The binder covers a mostly helical face of a bacterial citrate lyase acyl carrier protein, where exposed aromatic and small nonpolar side chains lie among acidic and basic ones. It is a 63-residue minibinder that presents two helices to this surface. All structures and outcomes described here are computed, with each effect judged by comparing predicted interfaces, and none is measured.

Target sequence: MRIVKKAQAGTMQSSDLMVFVEPGDDLSVEIESTVKKQFEHLIRQKIDQVLASQGVTAGTVRVTDRGALDYAIEARLETALKRGGEG

Starting binder sequence: SELPILKKEYKRYKENYEEHKKERESLAKQGSAGPESEELDIILRILKQALAELEQEIKEEES

Here is the predicted structure of the unmutated complex.
């Protein structure tokens, strides 16, 4: 799938996250999180897994995490991609 | 043993599943369809899969 417009999903509540996506020429993933630095790579791994599963190779993905569980990362990112994607 | 950790995670995910399911049922009762119900359907699908995976891990640890 391809990101064709700006979109967002999620909340800034505890144990949740906000995901913003927008079109771009290269794939850019930006993460801001309240978790300890040694756990940030686990958030990135999950984001990368979802992007790969959806076939996303370009665009900007910005995540503001407040300690989200893995299912929330997956759900909010999939929703944002659906809202900003085409086909 | 990883079993206490897995069971705690299962309980937490189950509670979240039931909460979102109640929200989804409330929207359906109102006859509402739209962006809110679509996001809840995505959440419930992913939670259901995560719960199934946790159940399998717990079974493997108990055997």
């Amino acid at each position: 799938m391809r990101i064709v417009k700006k979109a967002q999903a999620g909340t800034m509540q505890s144990s949740d996250l906000m995901v913003f996506v927008e079109p771009g020429d290269d794939l850019s993933v930006e993460i801001e999180s309240t978790v300890k630095k040694q756990f940030e790579h686990l958030i990135r791994q999950k984001i990368d897994q979802v992007l790969a599963s959806q076939g996303v190779t370009a665009g900007t993905v910005r995540v503001t995490d407040r300690g989200a569980l893995d299912y929330a990362i997956e759900a909010r990112l999939e929703t944002a991609l659906k809202r900003g994607g085409e086909g | 043993s990883e079993l206490p950790i897995l069971k705690k995670e299962y309980k937490r995910y189950k509670e979240n599943y039931e909460e979102h399911k109640k929200e989804r049922e409330s929207l359906a009762k109102q006859g509402s369809a739209g962006p809110e119900s679509e996001e809840l359907d995505i959440i419930l699908r992913i939670l259901k899969q995560a719960l199934a995976e946790l159940e399998q891990e717990i079974k493997e640890e108990e055997s």

In the starting model, binder helix 1 reaches target L69 and Y71 through R12, Y13 and N16. On helix 2, I42, I43, I46 and L47 cover the stretch from target Y71 to T79, while E39 forms salt bridges with target R76 and R83, and R45 with target E78. Each mutant carries substitutions in the binder and is compared with the incumbent, the best design up to that point.

The first mutant, R12L/I46Q/L47M, scores far below the starting design. Originally R12 rests on target L69, I46 on target Y71, E74 and A75, and L47 on Y71. The model cannot place the mutant reliably, so its contacts are unknown and no single substitution can be blamed.

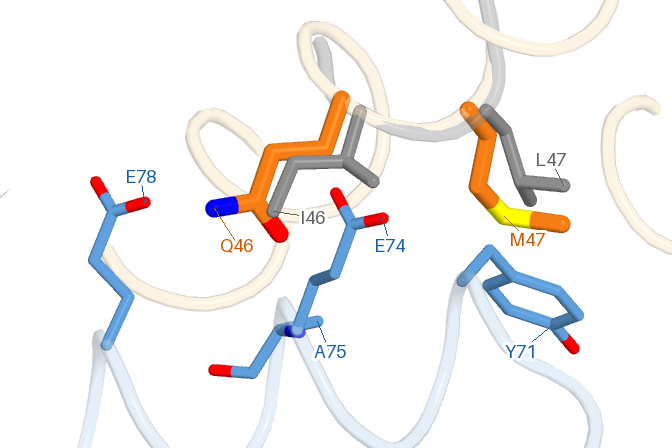
I46Q and L47M, overlaid on the earlier pose near target Y71, E74, A75 and E78, with old side chains gray, new ones orange and target residues blue. Each close-up shows one of several predicted models, with close polar atoms joined by dashes; a bond that most other predictions lack is treated as absent in the text.

I46V/L47E is also much less likely to bind, by the model, and its placement is again uncertain. Valine shortens one side chain that lies against target Y71, and glutamate puts a charge on another. Either could weaken this nonpolar patch.

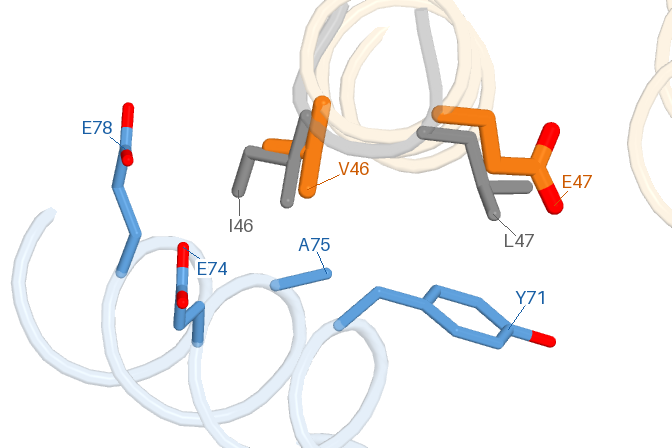
I46V and L47E, overlaid on the earlier pose beside target Y71, E74, A75 and E78.

L47A alone comes out behind in the prediction. Alanine still touches target Y71, and binder Y17 gains a backbone hydrogen bond with that residue. N16 replaces R12 against target L69, and E39 reaches target A9. In this setting, the new contacts apparently do not make up for the smaller side chain.

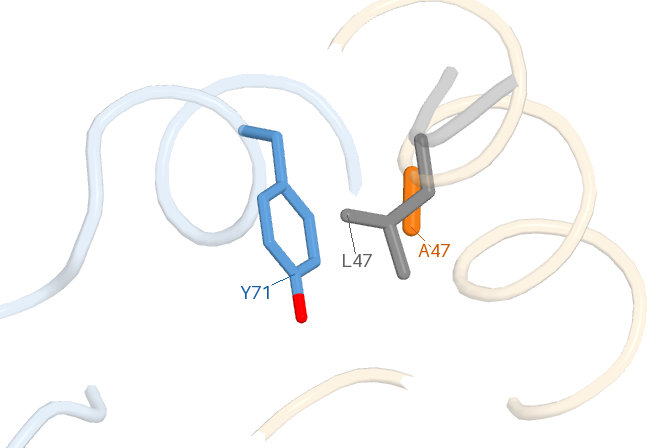
L47A beside target Y71.

E39Y is computed to be strongly unfavorable. The helix 2 glutamate pairs with target R76 and R83 and touches T79, whereas tyrosine merely lies against A75 and R76. Binder E38 picks up a salt bridge to R83, but the result suggests that this basic patch needs a carboxylate at position 39 itself.

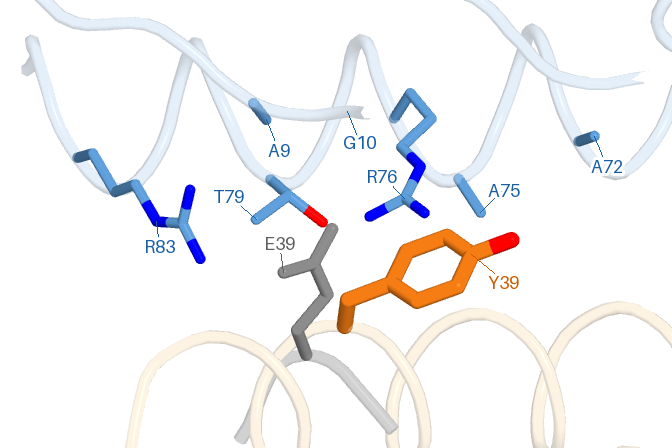
E39Y among target A75, R76, T79 and R83.

E38N/E39D/L47V scores far below the incumbent and yields no dependable arrangement of the complex. It neutralizes E38, which only grazes target K82, shortens the acid that bridges target R76 and R83, and trims a contact with target Y71. Their separate effects cannot be resolved.

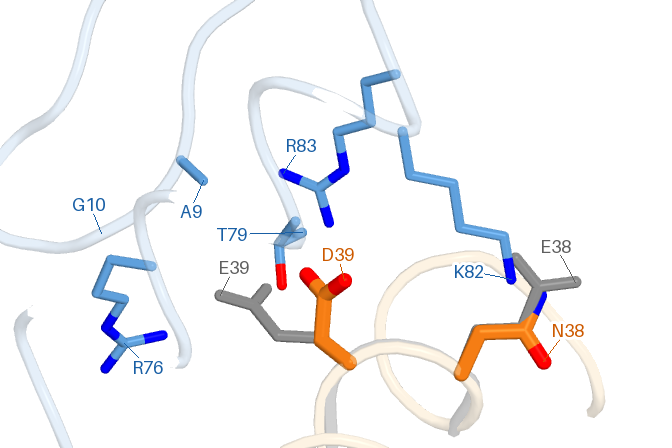
E39D and E38N, overlaid on the earlier pose near target R76, T79, K82 and R83.

I43L is expected to enhance affinity. Isoleucine at this helix 2 position contacts target A75, while leucine reaches Y71 as well. Binder R12 also gains a hydrogen bond to target S15, and N16 stops lying against Y71 while keeping its hydrogen bond there. Leucine branches farther from the backbone, which probably fits the space between the ring and the alanine better. This mutant becomes the incumbent.

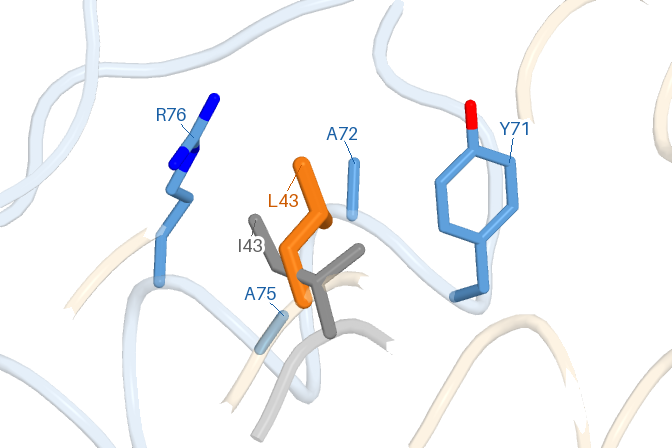
I43L with target Y71, A72, A75 and R76.

I5R/H20E, on helix 1, scores above the incumbent. Position 5 has no persistent contact with the target before or after, and the glancing contact of H20 with target Y71 disappears with glutamate. The contacts do not explain the gain. Both substitutions are carried forward alongside I43L.

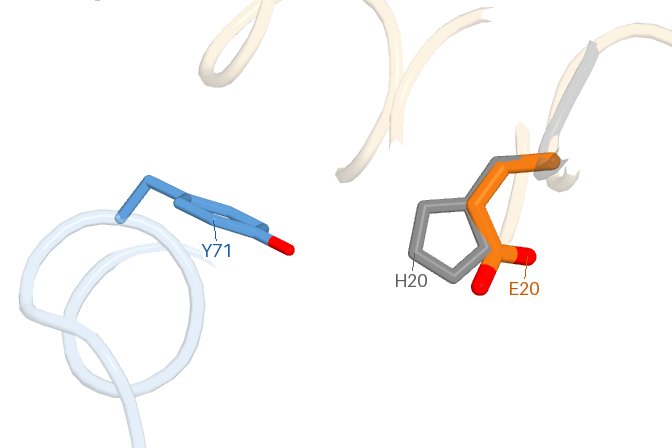
H20E near target Y71.

N16K/E36P is expected to reduce affinity sharply. Lysine on helix 1 lies against target Y71 without the hydrogen bond that asparagine makes, and proline gives up the faint contact of E36 with target R83. The lost bond may matter, as may proline's constraint on the backbone early in helix 2.

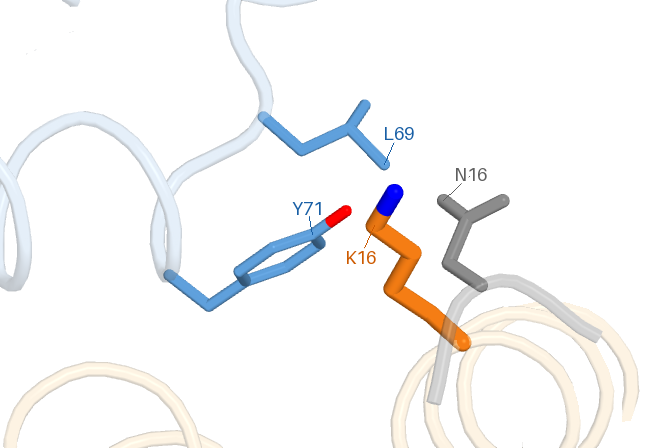
N16K beside target L69 and Y71.

R12K/R45I/L47A falls far behind in the prediction. Lysine stays on target L69 but loses the hydrogen bond to target S15, while A47 still touches target Y71. Isoleucine at 45 abandons the salt bridge with target E78, and binder I42 loses contact with E78 too. Binder E20 takes over from N16 in hydrogen bonding to Y71. Disengagement from E78 is a plausible cost, although no mutant isolates it.

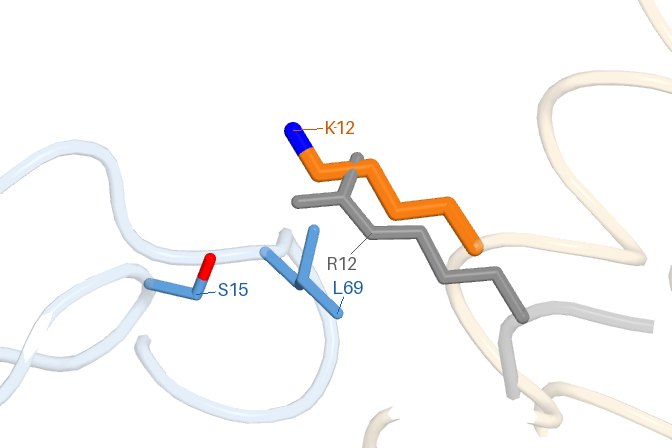
R12K with target S15 and L69.

R12I/I46H/L47A is computed to be favorable. I12 loses the bond to target S15 and only brushes L69. Histidine at 46 keeps the contacts of isoleucine with target Y71, E74 and A75 and adds hydrogen bonds to E74 and E78. A47 remains against Y71, E20 again replaces N16 as that residue's hydrogen-bond partner, and N16 settles on L69.

A ring that both covers surface and donates hydrogen bonds should suit this acidic edge, but the credit belongs to the combination. All three substitutions enter the incumbent, including L47A, which scores below leucine when made alone in the starting design.

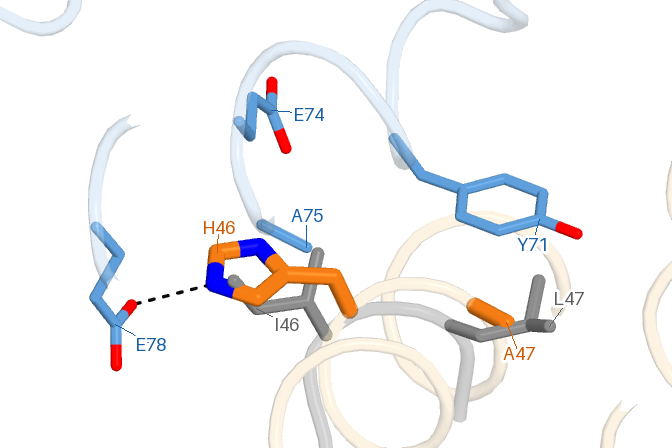
I46H and L47A facing target Y71, E74, A75 and E78.

By the model, Y17F/E39D/A50D is far less likely to bind. Position 17 only skims target Y71 with either ring. In the incumbent, E39 bridges target R76 and R83, touches A9 and hydrogen bonds to the G10 backbone. Aspartate keeps only the R83 bridge, and binder E38 loses its bridges to target K82 and R83. D50 retains the contact of alanine with Y71 and bonds to its backbone, but brings a negative charge close to target E74. Both short reach and repulsion may contribute.

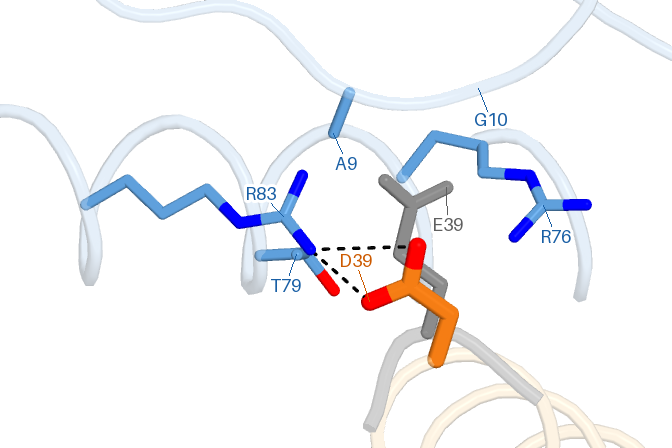
E39D near target A9, G10, R76 and R83.

L43S scores far below the incumbent. Leucine here sits against target Y71, A72, A75 and R76, whereas serine makes only marginal contact with Y71, A75 and R76. Binder E20 also lets go of Y71, although N16 bonds to it again. Together with I43L, this single substitution suggests that the site needs a well-fitting hydrophobic side chain.

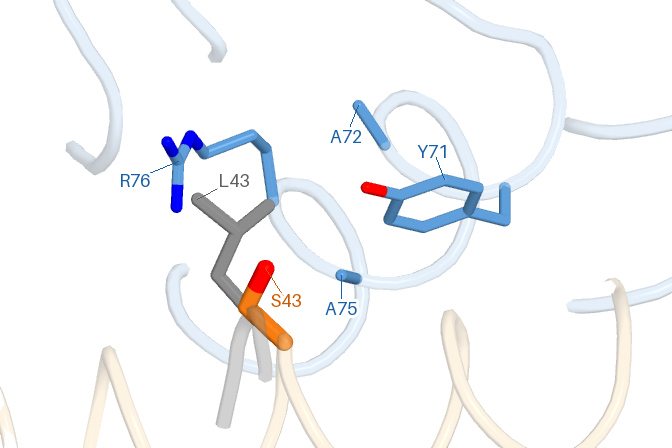
L43S with target Y71, A72, A75 and R76.

For E38D/A47Q, the model predicts a large reduction in affinity. Glutamate at 38 pairs with target K82 and R83, but the shorter aspartate reaches only K82. Glutamine at 47 keeps the contact with target Y71 and adds a hydrogen bond, while binder E20 loses its hold there and N16 shifts from target L69 to Y71. Lost reach or crowding around the ring could outweigh the added bond.

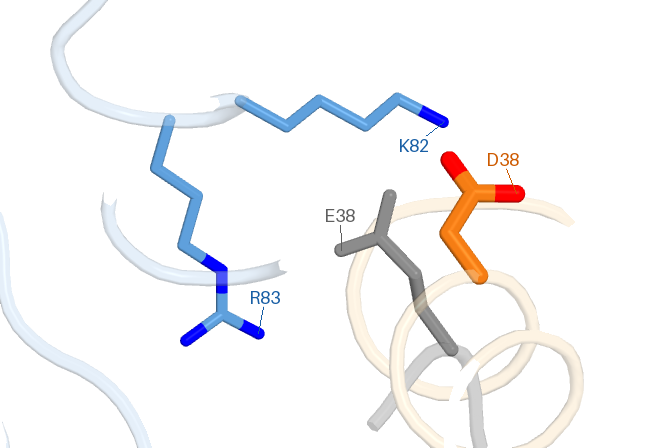
E38D facing target K82 and R83.

Y13V comes out behind in the prediction. Tyrosine on helix 1 spans target L69 and Y71, while valine touches only Y71. Binder N16 also leaves L69, and P35 loses a backbone hydrogen bond with target R83. Valine is probably too short to cover both L69 and Y71.

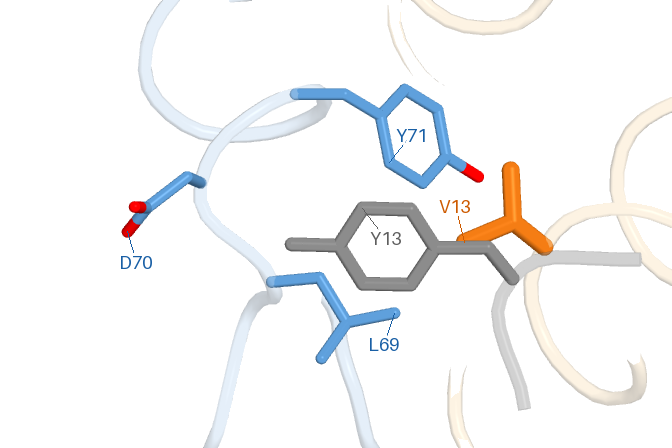
Y13V near target L69, D70 and Y71.

A47V is computed to be unfavorable. Both side chains touch target Y71, but with valine, binder A50 loses that contact, N16 moves off target L69 and E38 loses its bridge to target R83. The branched side chain may shift the helix slightly. Since leucine scores above alanine in the starting design, the preferred size seems to depend on the surrounding residues.

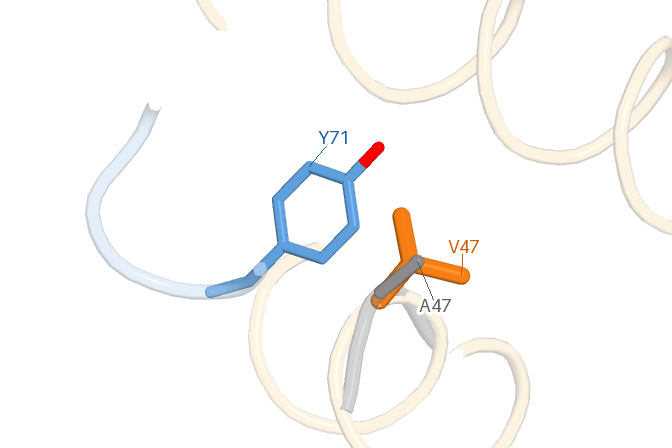
A47V against target Y71.

Y13M/E20D/H46V scores far below the incumbent. Methionine keeps target Y71 but not L69, and aspartate at 20 loses the contact and hydrogen bond that glutamate makes with Y71. Valine at 46 still meets target Y71, E74 and A75, but its side chain cannot hydrogen bond to E74 or E78. Binder L43 also withdraws from target A72 and R76. Any of these losses could contribute.

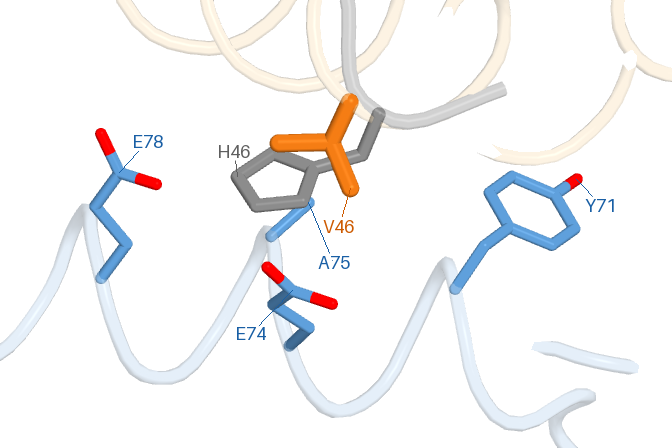
H46V with target Y71, E74, A75 and E78.

The best design overall is therefore I5R/R12I/H20E/I43L/I46H/L47A. It scores far above the starting design, and its interface is predicted with confidence.

Final binder sequence: SELPRLKKEYKIYKENYEEEKKERESLAKQGSAGPESEELDILLRHAKQALAELEQEIKEEES

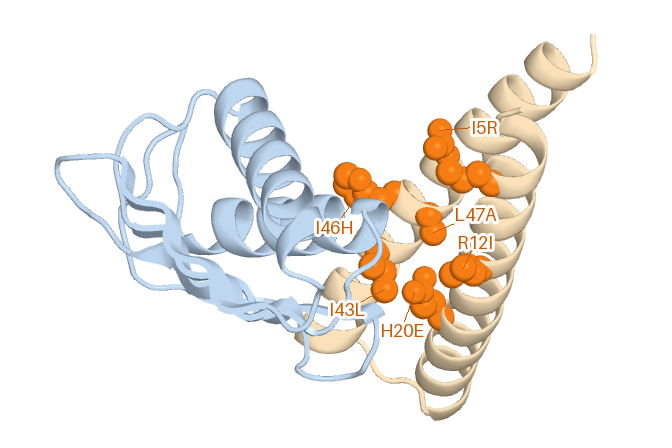
The final complex, with the target pale blue, the binder pale orange and side chains that differ from the start shown as orange spheres.

The predictions favor a binder that surrounds target Y71 and matches the charges along the same target helix. The nonpolar center takes leucine at binder position 43, supported by I42 against target A75, E78 and T79 and by alanines at 47 and 50 beside Y71. On helix 1, a large aromatic at 13 spans target L69 and Y71, with N16 on L69 and E20 bonded to Y71. Target R76, K82 and R83 are best met by full-length glutamates at 38 and 39, and target E74 and E78 by H46, with R45 also pairing with E78.

The single substitutions argue against serine at 43, tyrosine at 39, and valine at 13 or, in the final setting, at 47. With less certainty, because they occur only in combinations, the predictions also disfavor shortening the interface glutamates to aspartate, removing the charge at 45, replacing H46 with valine and placing an acid at 50 near target E74.